The target, a hemerythrin-like domain-containing protein from Bacterioplanes sanyensis: MEYNECPVLDSEAVNREHDELVRLVNQAEYEAFMGRPARRQLLQLQHYMQQHFQQENSALTALSLPLAEQHQSDHQRLLALVERAYNSGDLDEMLEILTDQLPDAIVQHIDRFDRQAVNWLKRHQHSAA

The starting design, a 71-residue minibinder: SPFEPLYEQFQRFKSRARRARRAFRRRARDDDDDDSDGDDDVRAFDLRFKILLRKALRASRAEVLALLREQ

Predicted starting complex, target first:
């Protein structure tokens, strides 16, 4: 996954989070591409996603951001792809997830949910207080 | 590492192919007059894209495996 596939949003912090997500996806994909199970890399990716999405979910609820339930549900969709890659036992399925399904889902998530959340918070400048 | 350039080539191929798919999906949604035909066109494109990406992945990995045998 190339870093420039992620839309650049009006938040440096959010853009750095997306860059880290891409780095972790690529780390797991490289191991799978080389024919390895990528277990450690998938656990690192999962842990980052769980921790980060939990923080975002708390903020979405506390600030009553638009589409908060759908945004949180989409976090579960992304996590389910990583869990499926980890539990697959089939290198071809793991590679299809890591090479395309997960990158495509990440970009869709950013475009549909993260973009509007960043724009909403910027319009309300003090809503994170 | 002799494998890093092959992986980077595959990454660039995937990125270009995904950009084309996103552009196609966007055009299919923006066409107000083709509600039902747009959905079928997107499904057909997604299926063909999946086949092409799988072929490219297998080809790239075959080159890596050939290099490993030479080591």
């Amino acid at each position: 996954m190339e870093y420039n596939e992620c839309p650049v949003l009006d938040s440096e912090a959010v853009n750095r989070e997306h860059d880290e997500l891409v780095r972790l996806v690529n780390q797991a994909e490289y191991e799978a591409f080389m024919g390895r199970p990528a277990r450690r890399q998938l656990l690192q990716l999962q842990h980052y996603m769980q921790q980060h999405f939990q923080q975002e979910n708390s903020a979405l609820t506390a600030l009553s951001l638009p589409l908060a339930e759908q945004h949180q549900s989409d976090h579960q969709r992304l996590l389910a792809l990583v869990e499926r890659a980890y539990n697959s036992g089939d290198l071809d399925e793991m590679l299809e997830i890591l090479t395309d399904q997960l990158p495509d889902a990440i970009v869709q998530h950013i475009d549909r949910f993260d973009r509007q959340a960043v724009n909403w918070l910027k319009r309300h400048q003090h809503s994170a207080a | 590492s002799p494998f890093e350039p092959l992986y980077e080539q595959f990454q660039r191929f995937k990125s270009r192919a995904r950009r084309a798919r996103r552009a196609f999906r966007r055009r299919a949604r923006d066409d107000d007059d083709d509600d039902s035909d747009g959905d079928d066109d997107v499904r057909a494109f997604d299926l063909r894209f999946k086949i092409l990406l799988r072929k490219a992945l297998r080809a790239s990995r075959a080159e890596v495996l050939a290099l490993l045998r030479e080591q």

The site is mostly helical. Target Tyr30, Phe33, Met34 and Leu95 form a hydrophobic patch, while target Glu2, Glu5, Glu29, Glu96, Asp100 and Asp104 make much of the remaining surface acidic. The binder covers the patch with Phe3, Tyr7 and Phe10 from its first helix and Leu57, Ser60, Arg61 and Val64 from its second. It meets the acids mainly with basic side chains along the first helix.

Everything said here about structures and binding comes from computational prediction, not measurement. Target residues are always labelled as such, and all others belong to the binder.

The first mutant changes Leu57 to Ile and Ser60 to Thr, both in the second helix. Predicted binding is stronger than for the starting design. Position 57 still rests against target Phe33, Leu95 and Thr99, and position 60 against target Phe33, although Val64 loses contact with that ring. The beta-branched side chains may fit the patch more snugly, but their contributions cannot be separated. This becomes the best design so far.

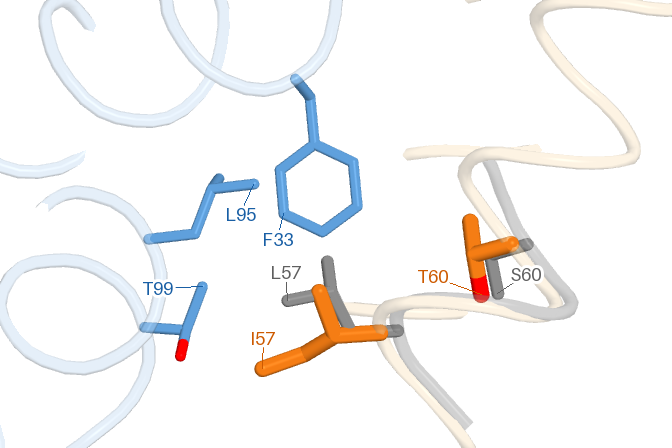
Leu57 to Ile and Ser60 to Thr beside target Phe33, Leu95 and Thr99, with old side chains gray, new ones orange and target residues blue. These views use one predicted model apiece and draw its polar contacts as dashes; some don't hold up in repeat predictions, and the text doesn't count them.

Arg25 to Gln and Arg58 to Gln are made on that design, and predicted affinity is lower. Arg25 forms a salt bridge with target Asp104, and Arg58 with target Asp92, whereas neither glutamine holds a lasting contact. Arg22 picks up target Asp104, apparently without making up for the lost charges. The replacements are dropped.

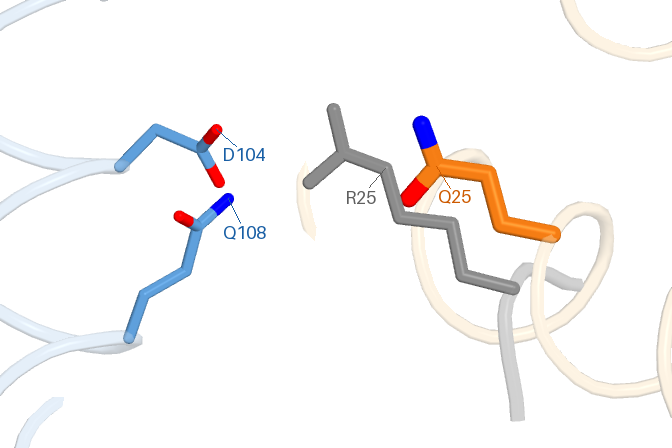
Arg25 to Gln, with target Asp104 and Gln108.

With Arg21 to Tyr, in the first helix, the mutant is expected to be a much weaker binder. The arginine bridges target Asp100 and Asp104, an acidic pair that a bulky, neutral ring probably suits poorly. The mutant cannot be placed reliably on the target, so the tyrosine's contacts are unknown.

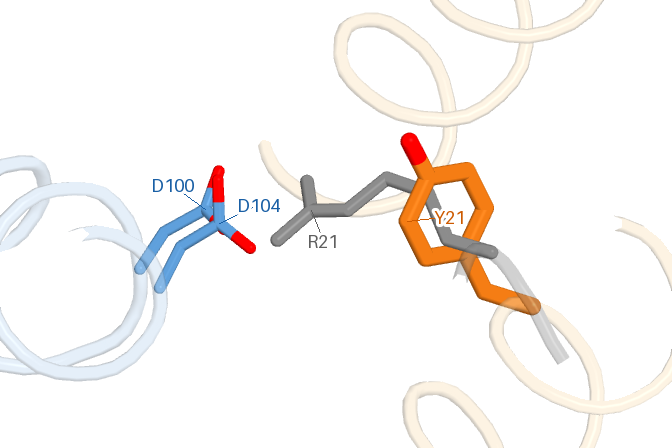
Arg21 to Tyr, with target Asp100 and Asp104.

The next mutant combines Arg54 to Asn with Arg61 to Leu. Predicted binding is weaker. Asn54 gives up the salt bridge to target Glu96. Arg61 lies against target Phe33 and hydrogen bonds to its backbone, while leucine has no side-chain donor and only grazes that residue. Either loss could be responsible.

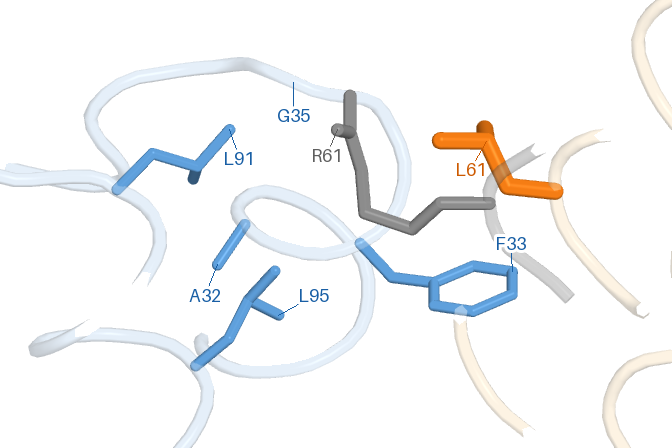
Arg61 to Leu among target Ala32, Phe33, Gly35, Leu91 and Leu95.

Changing Arg12 to His and Arg22 to Gln makes predicted affinity much lower. Arg12 only brushes target Glu2, but Arg22 pairs with target Glu5 and leans on target Val107. Neither new side chain keeps a stable contact. Position 22 has more to lose and is the likelier cause, though it is not tested alone.

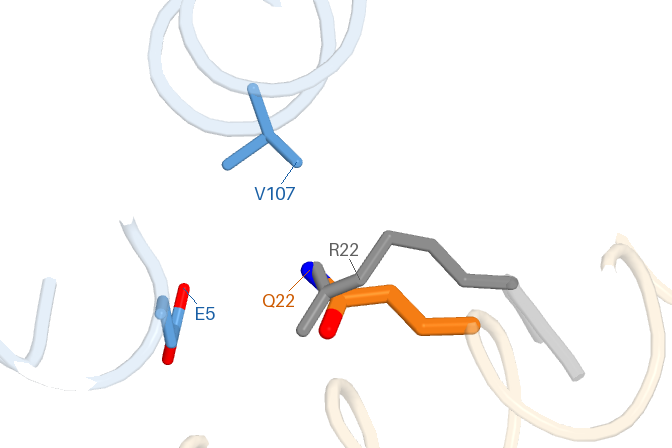
Arg22 to Gln, with target Glu5 and Val107.

Ser15 to Thr together with Phe49 to Tyr gives weaker predicted binding. Thr15 stays against target Glu2 and Glu5 but lacks the serine's hydrogen bond to the former. Tyr49 contacts and hydrogen bonds to target Asp100, which the phenylalanine hardly reaches. The exchange of polar contacts appears unfavorable overall.

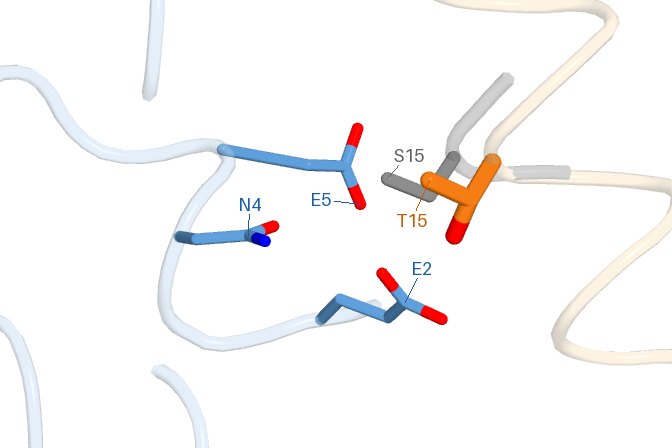
Ser15 to Thr beside target Glu2, Asn4 and Glu5.

Phe49 to Leu is tried alone, and the mutant is expected to be a weaker binder. Only a marginal contact with target Asp100 disappears, while Arg19 gains a salt bridge to target Glu2 and Val64 reaches target Phe33. The contacts do not explain this result.

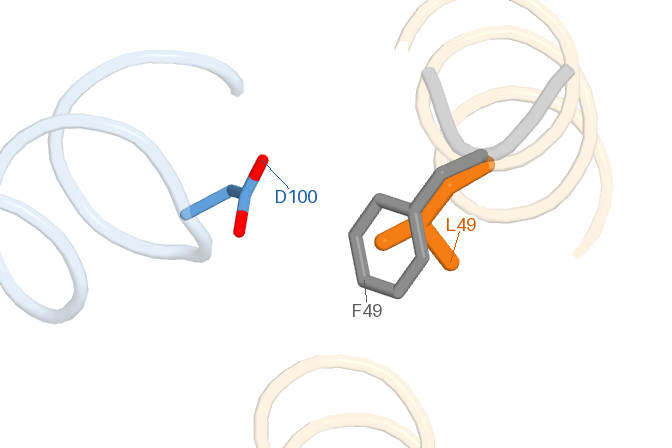
Phe49 to Leu near target Asp100.

For Arg21 to Lys with Arg22 to Phe, predicted affinity is lower. Lysine preserves the salt bridges to target Asp100 and Asp104. Phe22 abandons target Glu5 and Val107 to lie against target Asp104, whose charge it cannot balance. Gln11 and Arg18 also lose hydrogen bonds to the target backbone, though Arg18 finds another, suggesting a small shift of the first helix.

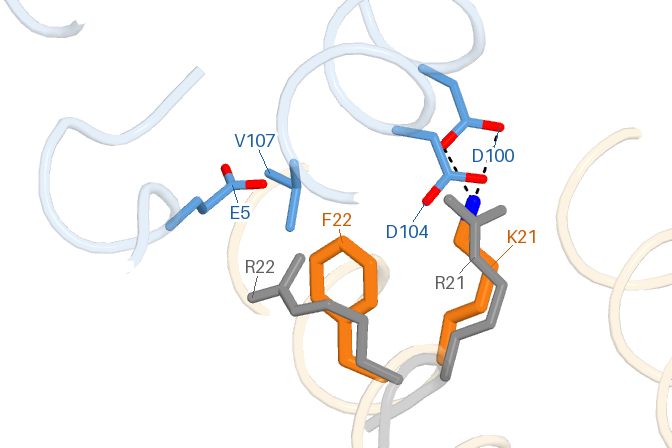
Arg21 to Lys and Arg22 to Phe, with target Glu5, Asp100, Asp104 and Val107.

A single replacement, Arg61 to Asn, makes predicted binding much weaker. Asparagine keeps the hydrogen bond to the backbone of target Phe33, but its packing moves from that residue to target Leu95. Since leucine also covers target Phe33 poorly, the arginine's long reach across it may matter, with the hydrogen bond alone being insufficient.

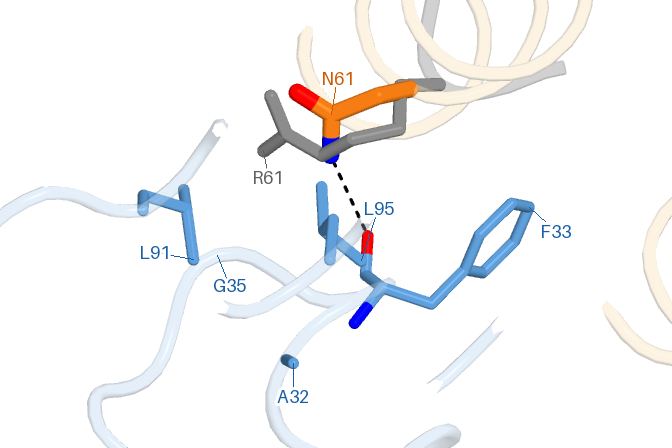
Arg61 to Asn among target Ala32, Phe33, Gly35, Leu91 and Leu95.

Next is Tyr7 to Phe, in the first helix. Predicted affinity is higher. Removing the hydroxyl ends hydrogen bonds to target Glu29 and to the backbone of target Asn26 and Tyr30. The ring leaves target Phe33 but stays against target Glu29 and Tyr30. Elsewhere, Phe3 reaches target Tyr30, Lys14 bonds to the backbone of target Thr99, and Arg54 settles against target Glu96. Perhaps the hydroxyl's bonds do not repay the cost of taking it out of water. Phe7 joins Ile57 and Thr60 in the best design so far.

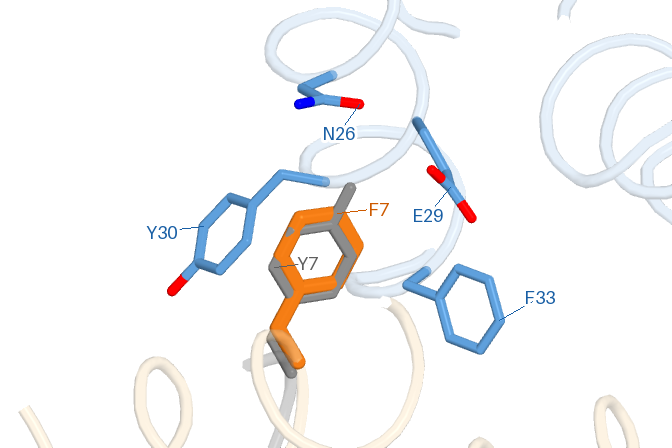
Tyr7 to Phe, with target Asn26, Glu29, Tyr30 and Phe33.

On this background, Arg21 to Gln is expected to give a much weaker binder. The salt bridges to target Asp100 and Asp104 vanish, and Phe3, Phe10 and Phe49 each lose some packing. A new bridge from Arg61 to target Asp92 does not appear to compensate. Glutamine, like tyrosine, is neutral, which points to a need for positive charge here.

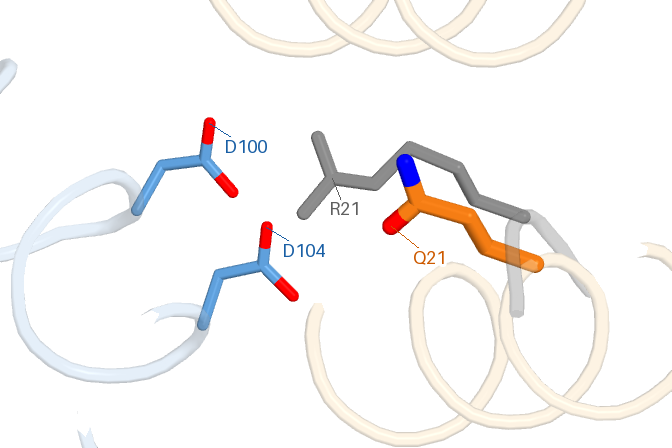
Arg21 to Gln, with target Asp100 and Asp104.

Ser1 to Val, at the binder's tip, is paired with Arg12 to Lys. Predicted binding is weaker. Val1 loses a faint contact with target Tyr30, and Lys12 touches target Glu2 as the arginine does. These small changes explain little. Indirect losses may count for more, including the salt bridge from Arg22 to target Glu5 and the bond from Lys14 to the backbone of target Thr99.

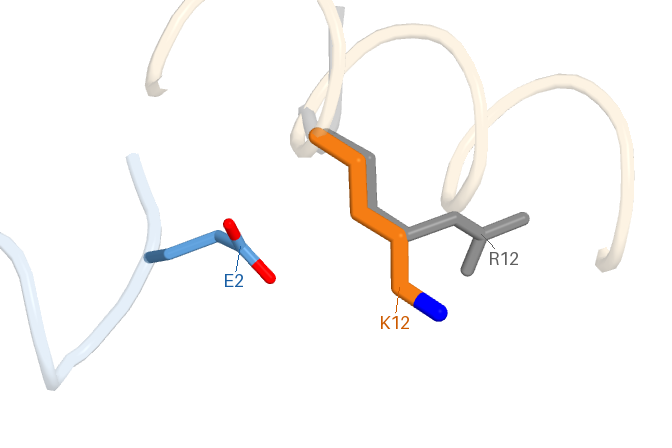
Arg12 to Lys beside target Glu2.

When Ser15 to Lys and Leu53 to Arg are made together, predicted affinity is much lower. Lys15 hydrogen bonds to target Asn4 in place of target Glu2. Arg53 stays against target Asp100 and adds salt bridges to it and to target Glu96. However, Arg22 loses target Glu5 and Val107, and Phe3 loses target Tyr30. The longer side chains may disturb the fit despite their complementary charge.

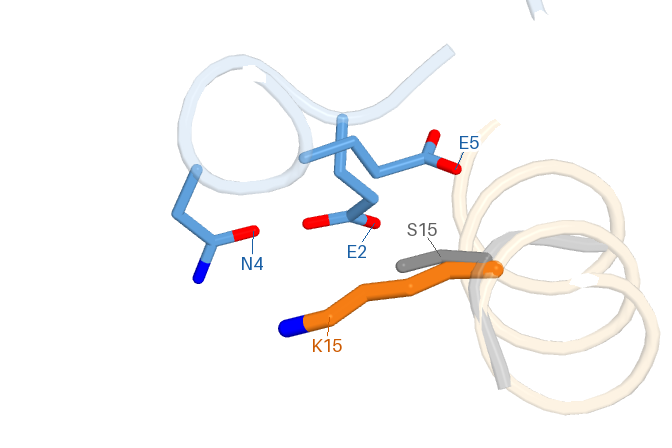
Ser15 to Lys beside target Glu2, Asn4 and Glu5.

The mutant carrying Leu6 to Ile and Lys50 to Arg is expected to be a stronger binder. Position 6 has no lasting target contact in either form. Arg50, unlike the lysine, forms a salt bridge with target Glu96, which Ile57 now also touches. Arginine's longer reach and broad charged group offer a plausible explanation, although Ile6 may contribute. Both replacements enter the best design so far.

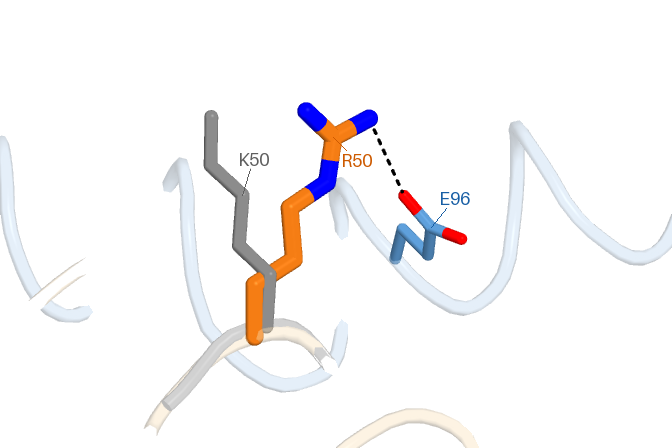
Lys50 to Arg, with target Glu96.

Leu53 to Ala, in the second helix, leaves predicted binding much weaker. Leucine rests against target Asp100, and alanine falls short of it. Contacts also rearrange on the first helix, where Lys14 loses its salt bridge to target Glu29 and its bond to the backbone of target Thr99. The leucine's nonpolar bulk may help seat both helices.

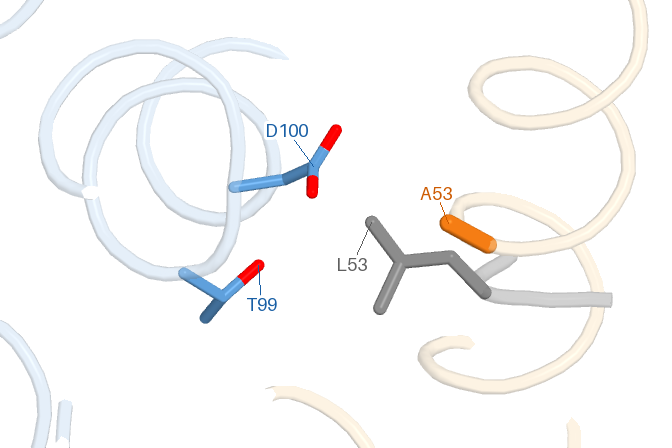
Leu53 to Ala near target Thr99 and Asp100.

With Asp40 to Arg and Val64 to Ile, predicted affinity is about the same. Position 40 does not engage the target with either charge. Position 64 trades target Met34 for target Phe33, apparently an even exchange of hydrophobic partners. Neither replacement is kept.

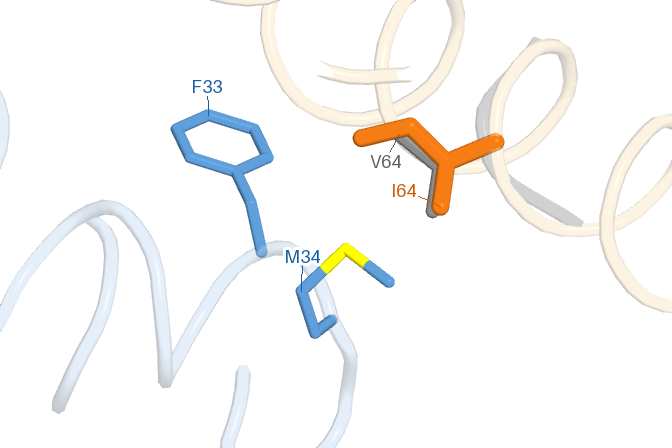
Val64 to Ile, with target Phe33 and Met34.

Leu67 to Arg, near the end of the second helix, leaves predicted binding essentially unchanged. Neither side chain holds a target contact, so the added charge presumably has no acid within reach. The best design so far stays as it is.

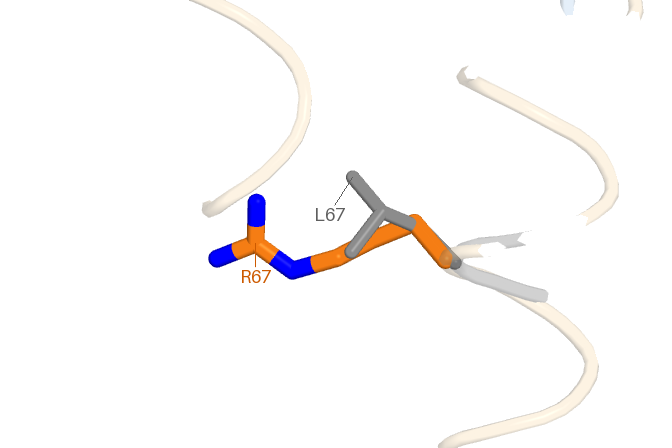
Leu67 to Arg, with no target residue close enough to draw.

Lys14 to Glu is combined with Arg18 to Tyr, and the mutant is expected to be a much weaker binder. Lys14 pairs with target Glu29, Arg18 pairs with target Glu5 and Asp100, and both bond to the backbone of target Thr99. No dependable bound arrangement emerges for the mutant. Removing these positive charges and facing an acidic surface with glutamate probably undermines the center of the interface.

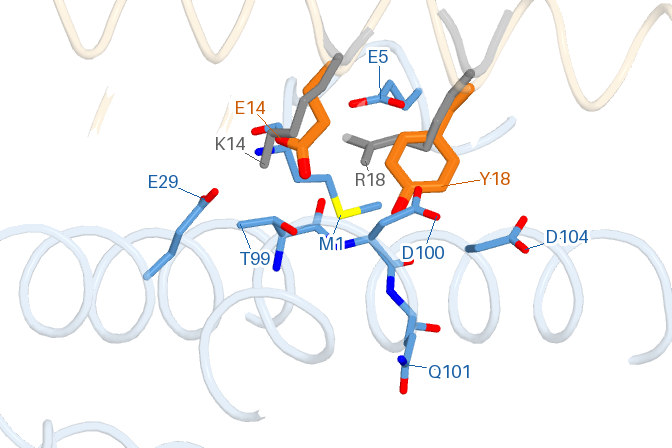
Lys14 to Glu and Arg18 to Tyr, laid onto the earlier design's pose, with target residues including Glu5, Glu29, Thr99 and Asp100.

Arg12 to Met with Phe49 to Tyr gives lower predicted affinity. Position 12 only skims target Glu2 before and after, while Tyr49 keeps the packing against target Asp100 and adds a hydrogen bond. The contacts show no clear cause. Both mutants containing Tyr49 lose ground, but each carries another replacement.

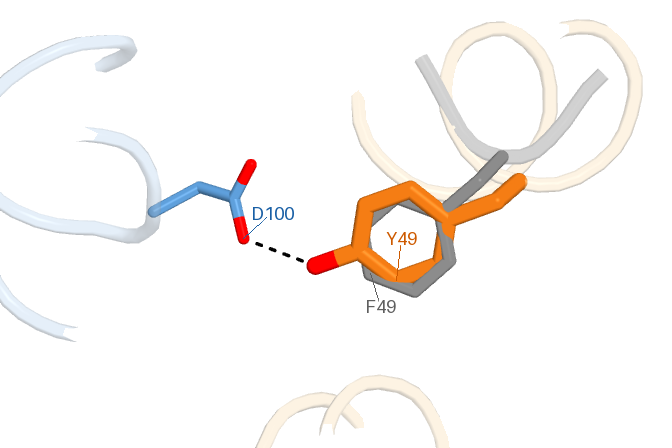
Phe49 to Tyr beside target Asp100.

The best design overall carries Leu6 to Ile, Tyr7 to Phe, Lys50 to Arg, Leu57 to Ile and Ser60 to Thr. Its predicted binding is much stronger than that of the starting design, and its interface is modelled with confidence.

Its sequence: SPFEPIFEQFQRFKSRARRARRAFRRRARDDDDDDSDGDDDVRAFDLRFRILLRKAIRATRAEVLALLREQ

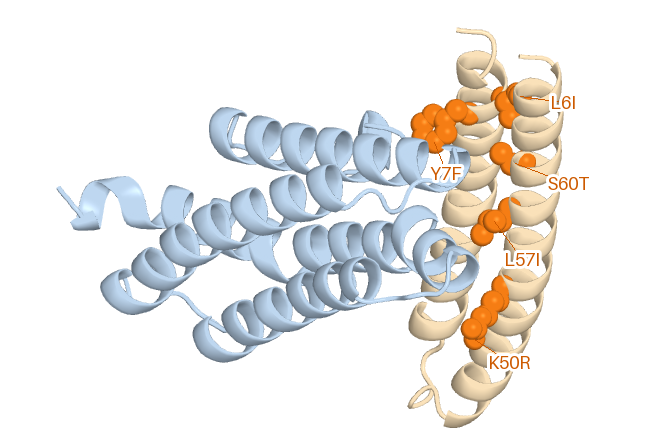
The whole final complex, with the target pale blue, the binder pale orange and side chains that differ from the start as orange spheres.

Against this target, the predictions favor positive charge placed directly opposite the acids: Lys14 at target Glu29, Arg18 and Arg22 at target Glu5, Arg21 between target Asp100 and Asp104, Arg25 at target Asp104, and Arg50 and Arg54 at target Glu96. The evidence is clearest for Arg21, which is tested alone.

Over target Tyr30, Phe33, Met34 and Leu95, they favor a largely nonpolar face of Phe3, Phe7, Phe10, Ile57, Thr60 and Val64, edged by the long side chain of Arg61. They also favor nonpolar Phe49 and Leu53 beside target Asp100 and, less certainly, a small hydrogen-bonding serine at position 15.

The predictions argue against neutralizing or reversing the interface charges, shortening positions 53 or 61, and putting a hydroxyl on the ring at position 7. Extra positive charge away from the site brings no predicted gain, and a new hydrogen bond or salt bridge does not guarantee one, particularly when existing contacts are displaced.